Designing a nanobody against L-rhamnose mutarotase

The site considered here, on L-rhamnose mutarotase from Lentisphaerota, posed a problem of mixed chemistry. Nonpolar side chains from its strands and helices lay among glutamates and lysines, and a binder that covers such a surface must compensate for any water it strips from the charges. All structures and outcomes described here were computed, not measured.

Target sequence: MIRKAFYMEIQPGRIAEYTRVHNPIPEELAAIIKRHGVHNYSIFHHPGTNAMFGYMEIESEEEFAKIGSYECCHKWWKQMTENLVCAAPGADKAKEEEMNEVFHLD

Starting nanobody: EVQLQASGGGLVQPGGSLRLSCAASGILSEFKLLSWYRQAPGKQREVVATIRKDGSTKYQDSVEGRFTISRDMAKNTVYLQMNSLKPEDTAVYFCNAFKFSFHGGGYWGQGTQVTVSS

Predicted complex (target, then binder):
């Protein structure tokens, strides 16, 4: 398993809607994510700053990369621009930053 | 931001060969995976060849031994050499450059049509 983490930001006032649409996520989206080896996928919100932290474990980067070939995933990521901060107006995806692991204990 | 442009498709007879090219506007060495996908009419897009950052490769079973993915880092270009082409290889071919992302596995090029028919 490869551990991956990412940083995003939620727009002011949007955390409730973001939470609502993820609980649950659409069945097709969940099936694709699981099919391609994603495990222990959680997204955390820091209320004081509106920072968002995603964590997942992936079986391989090659399988994970295949998720990008699905139209329903792109529609979902486009929908998330309504709640998450984007790098530019009209972006198709939210701004994200890959994070580095600094500690791990089994 | 990286833009990808695939080219080199065409009509070819069974048993023939084609070489696809994918030119990138950015530096290819920054990507973890470079891949070719194909999509036949009415079918889901599927990966046919991948080259990793370390140069190792992986192929779909149906093309292994016939297709070769390679790259030229100086030209920022990825290639797919397709030999012994069969009618079932008929598809639109797309290149993909992957960095870790929750937003669709990196960047995609415009497709190039490959048609294999007698």
């Amino acid at each position: 398993m490869i551990r991956k983490a990412f940083y995003m930001e939620i727009q002011p006032g949007r955390i409730a809607e973001y939470t609502r649409v993820h609980n649950p996520i659409p069945e097709e989206l969940a099936a694709i994510i699981k099919r391609h080896g994603v495990h222990n996928y959680s997204i955390f919100h820091h209320p004081g700053t509106n920072a968002m932290f995603g964590y997942m474990e992936i079986e391989s980067e090659e399988e994970f990369a295949k998720i990008g070939s699905y139209e329903c995933c792109h529609k979902w990521w486009k929908q998330m621009t309504e709640n998450l901060v984007c790098a530019a107006p009209g972006a198709d995806k939210a701004k994200e930053e890959e994070m580095n692991e600094v500690f791990h204990l089994d | 931001e990286v833009q990808l442009q695939a080219s080199g498709g065409g009509l070819v007879q069974p048993g023939g060969s084609l070489r696809l090219s994918c030119a990138a506007s950015g530096i290819l060495s920054e990507f973890k995976l470079l891949s070719w996908y194909r999509q036949a009419p009415g079918k889901q897009r599927e990966v046919v060849a991948t080259i990793r950052k370390d140069g190792s490769t992986k192929y779909q079973d149906s093309v292994e031994g016939r297709f070769t993915i390679s790259r030229d880092m100086a030209k920022n270009t990825v290639y797919l050499q397709m030999n012994s082409l069969k009618p079932e290889d008929t598809a639109v071919y797309f290149c993909n450059a992957f960095k870790f992302s929750f937003h669709g596995g990196g960047y995609w090029g415009q497709g190039t049509q490959v048609t294999v028919s007698s």

Residues were numbered sequentially along each chain, not by an antibody scheme. Each mutant was made from, and compared with, the best design so far.

The first mutation, G105S, changed a glycine in the binder's CDR3 loop that only grazed target A65 and G68. With serine in place, the binder was predicted to bind about as well. The serine lay against target W77, but binder H103 lost its packing with target K93 and E96, so gains and losses may have cancelled. The mutation was not kept.

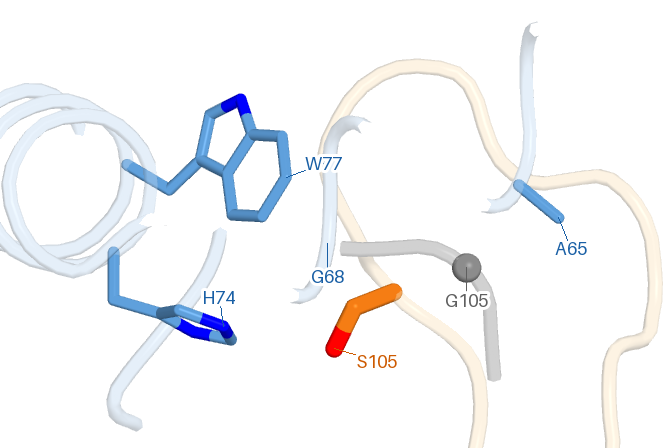
G105S is shown with target A65, G68, H74 and W77, with the old side chain in gray, the new one in orange and target residues in blue. Here and below, any dashes link polar atoms that lie close in one sampled model; the discussion ignores those that don't recur across predictions.

K58S shortened a CDR2 lysine that scarcely reached target E62. In the model, it neither helped nor hurt binding. The serine formed a hydrogen bond to E62, which perhaps only replaced bonds to water. The starting design was retained.

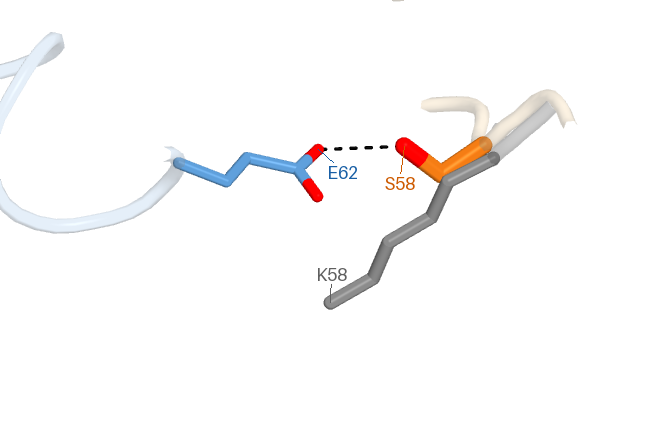
K58S is shown with target E62.

F98K and F102D put charges in place of two CDR3 rings. Binder F98 had rested on target F64 and A65, while binder F102 had touched target F6, Y41 and M56 and made a backbone hydrogen bond to E96. Predicted binding was judged far worse. No reliable pose emerged. Burying charges against nonpolar surface was a likely cost, though neither mutation could be singled out, and both were dropped.

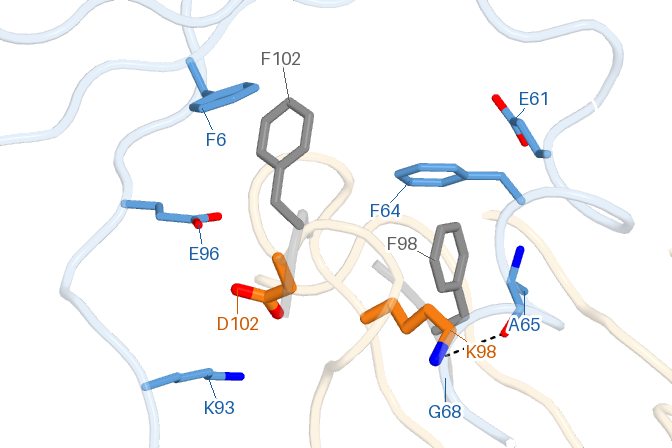
F98K and F102D are shown with target F6, E61, F64, A65 and E96.

F98M exchanged the ring on target F64 and A65 for a flexible, nonpolar chain. The model expected binding to fall, and it could not place the mutant with confidence. Nonpolar character alone seemed insufficient here, perhaps because a flat, rigid ring fitted better. Phenylalanine stayed.

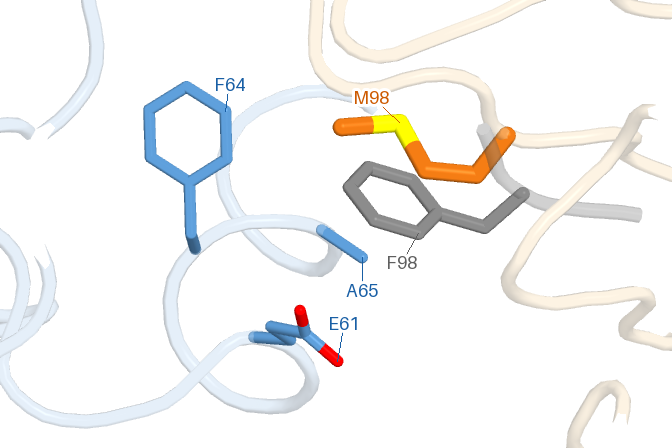
F98M is shown with target E61, F64 and A65.

S101P replaced a CDR3 serine that hydrogen-bonded to target E96. Under this mutation, predicted affinity went up. Proline gave up that bond but nestled against target F6, E96, E97 and E98. Binder F100 also gained contact with target A5, and binder F102 with target F64 and W77. Proline restricts the backbone, so it may have held the loop in a shape that seated its neighbours well. This mutant became the best design so far.

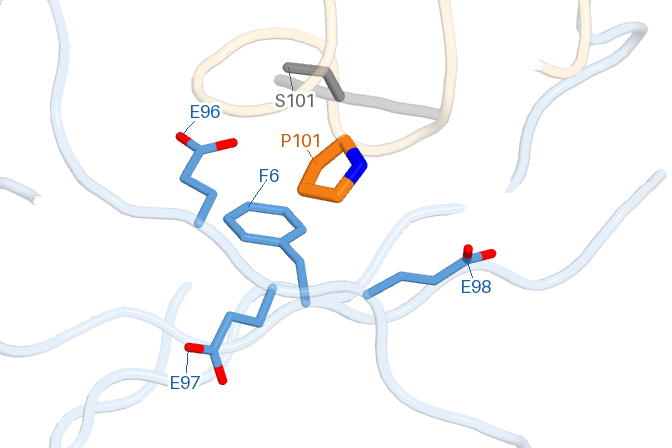
S101P is shown with target F6, E96, E97 and E98.

F98Y and F102L were then made together. Binder F98 lay on target F64 and A65, and binder F102 now lay on target F64, I67 and W77. The computed result was an improvement. Tyrosine kept the ring's contacts and added packing and a hydrogen bond with target E61, while leucine touched the same three residues as its predecessor. The new bond was a plausible cause, but the two mutations were not tested separately. Both were carried forward with S101P.

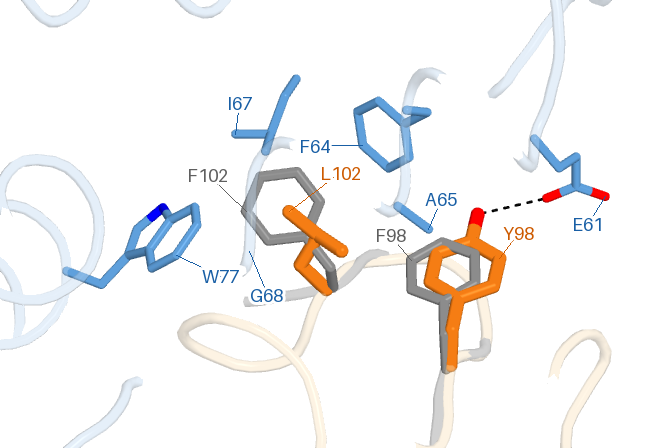
F98Y and F102L are shown with target E61, F64, A65, I67 and W77.

G104D added an acidic side chain to a CDR3 glycine whose backbone hydrogen-bonded to target H74. With aspartate in place, the binder was expected to bind less well. It only brushed target H74 and K93, and packing was lost between binder P101 and target E97 and E98, and between binder Q44 and target Y70. The side chain may have shifted the loop. Glycine was kept.

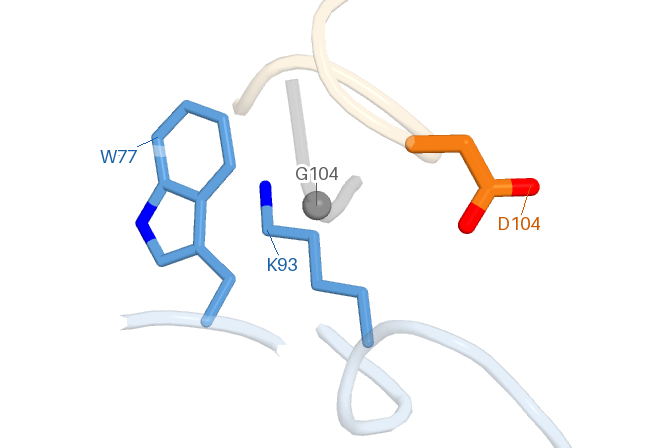
G104D is shown with target W77 and K93.

R52K altered the CDR2 arginine that formed a salt bridge with target E62. The exchange made little difference to modelled binding. Lysine preserved the bridge and also packed against E62, suggesting that either positive group could serve. The best design so far was unchanged.

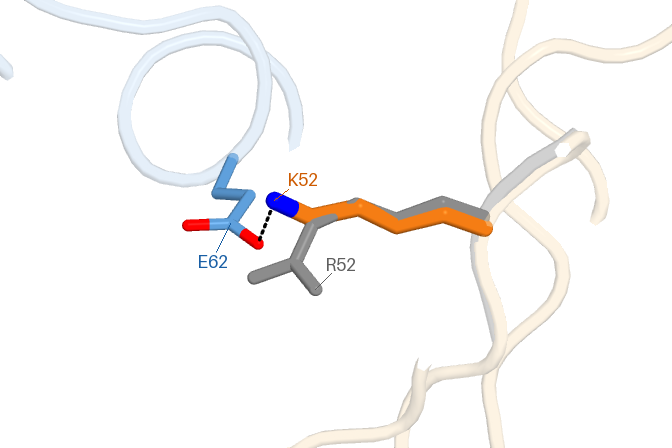
R52K is shown with target E62.

K32E and G105E introduced two glutamates. Binder K32, in CDR1, had formed salt bridges with target E61 and E98 while lying near the like charge of K4. Binder G105 had lightly touched target G68, H74 and W77. The mutant's predicted binding was much poorer, and its pose was uncertain. Reversing the charge at position 32 probably turned two attractions into repulsions, although G105E could also have contributed. Neither was adopted.

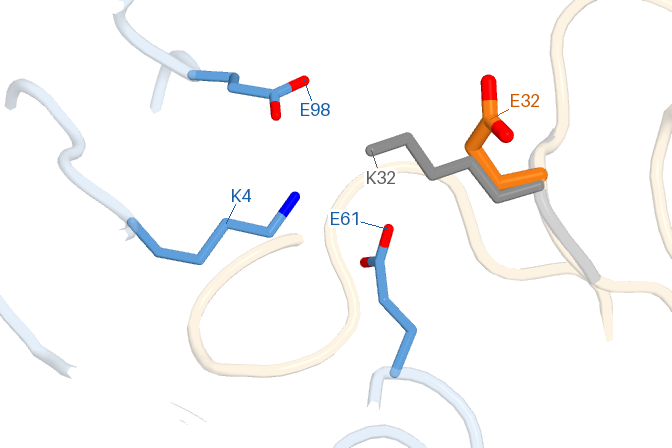
K32E is shown with target K4, E61 and E98, with the mutant laid onto the earlier design's pose.

L33V and F100L made two nonpolar side chains smaller. Binder L33, in CDR1, had leaned on target E61 and E62, and binder F100, in CDR3, had sat among target K4, A5, F6, M56, F64 and E98. The model expected binding to fall sharply. It gave no dependable pose. Leucine may have filled the ring's space poorly, but the effect of L33V could not be separated, and the pair was discarded.

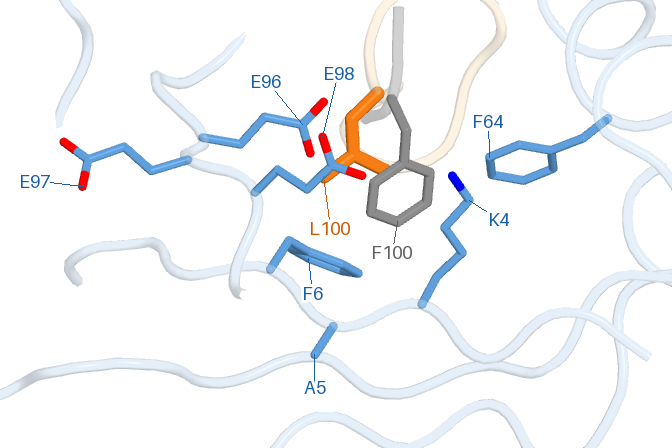
F100L is shown with target K4, A5, F6, F64 and E98.

F100Y added only a hydroxyl to the ring in that same pocket. Predicted affinity went down steeply. Tyrosine lost contact with target M56 but kept the other partners, so the contacts hardly explained a loss this large. Possibly the pocket offered the hydroxyl too little room or no hydrogen-bonding partner. Phenylalanine was retained.

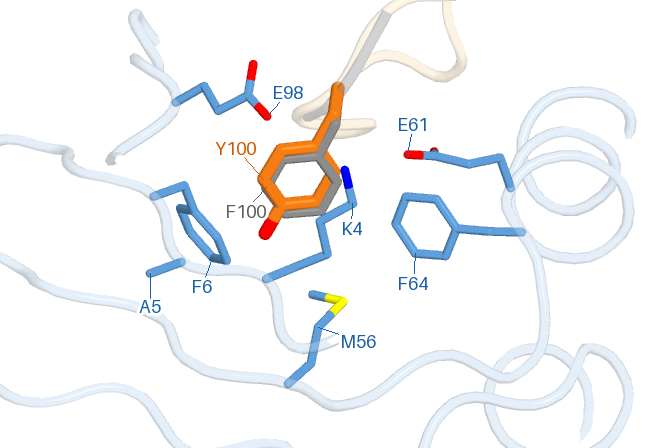
F100Y is shown with target K4, A5, F6, M56, F64 and E98.

G104P put proline in place of the glycine whose backbone bonded to target H74. The prediction was a decline from the best design so far. Proline touched target K93, but the bond to H74 disappeared, as did the backbone hydrogen bond from binder H103 to target K93. Together with G104D, this suggested that the loop relied on glycine's small size or backbone freedom. The mutation was set aside.

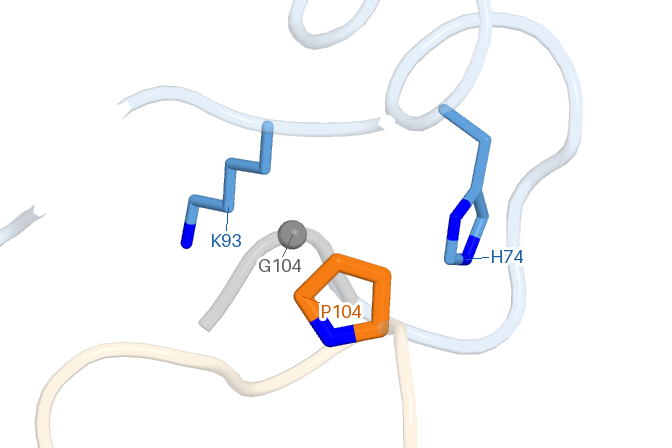
G104P is shown with target H74 and K93, with the old binder laid onto the new pose.

P101F placed a large aromatic side chain where proline met target F6, E96, E97 and E98. With it, the binder was predicted to bind more weakly. Phenylalanine merely skimmed E96 and E98. Binder K32 lost its bridge to target E98, and binder F100 and L102 parted from target A5 and I67, respectively. Extra bulk apparently could not substitute for the loop shape that proline supported, and proline stayed.

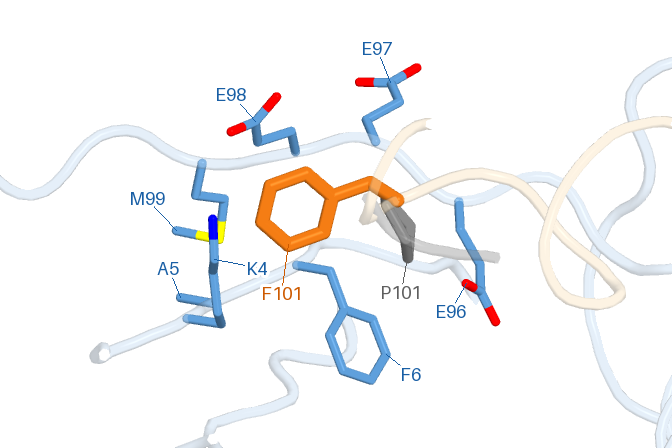
P101F is shown with target F6, E96, E97 and E98.

F100M and P101N changed both the ring in the pocket around target M56 and F64 and the proline lying along target F6 and E96 to E98. The pair hurt computed binding severely. Methionine touched only target E98, and asparagine hardly reached E96. Binder L102 gained target F6 but lost I67 and W77, and binder H103 lost its backbone bond to target K93. The loop seemed to have been unseated, by either mutation or both. Neither was kept.

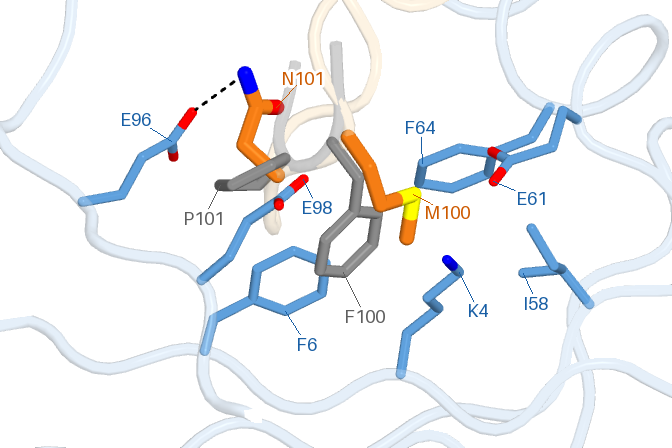
F100M and P101N are shown with target K4, F6, F64, E96 and E98.

F100G removed the side chain that contacted target K4, A5, F6, M56, F64 and E98. The model judged binding far worse. Glycine made no stable contact with the target. Binder H103 gained a backbone hydrogen bond to target E96, but binder P101 came away from target F6, E96 and E97. The ring therefore appeared both to fill the pocket and to anchor its neighbour, and it was retained.

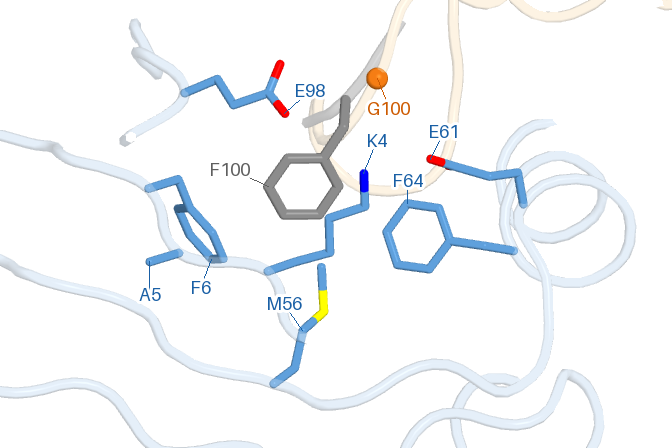
F100G is shown with target K4, A5, F6, M56, F64 and E98.

Y98R substituted arginine for the tyrosine that hydrogen-bonded to target E61 and rested on E61, F64 and A65. Binding was expected to drop greatly, and no trustworthy pose was found. Although arginine can pair with glutamate, this result agreed with the lysine and methionine mutants in suggesting that the position needed an aromatic ring. Tyrosine stayed.

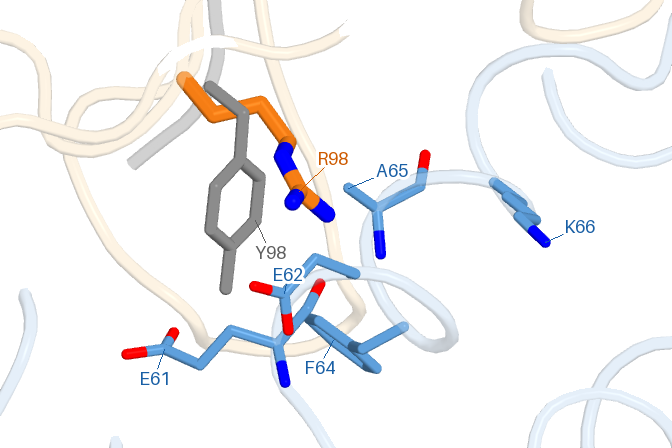
Y98R is shown with target E61, E62, F64 and A65, with the mutant laid onto the earlier design's pose.

The best design overall carried F98Y, S101P and F102L. It was predicted to bind far better than the starting nanobody, with moderate confidence in the modelled interface.

Final sequence: EVQLQASGGGLVQPGGSLRLSCAASGILSEFKLLSWYRQAPGKQREVVATIRKDGSTKYQDSVEGRFTISRDMAKNTVYLQMNSLKPEDTAVYFCNAYKFPLHGGGYWGQGTQVTVSS

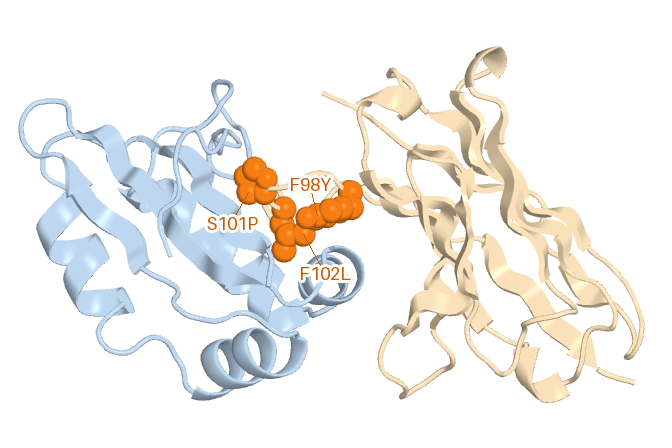
The final complex is shown with the target in pale blue, the binder in pale orange and the side chains that differ from the start as orange spheres.

The predictions favored an interface carried by CDR3. They preferred an aromatic ring at binder position 98 over target F64 and A65, phenylalanine at 100, proline at 101 and glycine at 104. A nonpolar residue at binder position 102 covered target F64, I67 and W77, and the best combination paired leucine there with tyrosine at 98. Around this core, positive side chains at binder positions 32 and 52 met the target's glutamates, with lysine or arginine serving at 52. Serine at 58 or 105 made little difference. The predictions argued against replacing binder F100, even with tyrosine, against giving up P101 or G104, and against a charged or flexible chain at 98. Acidic residues at 32, 102 and 105 also looked unfavorable, although that evidence came only from double mutants.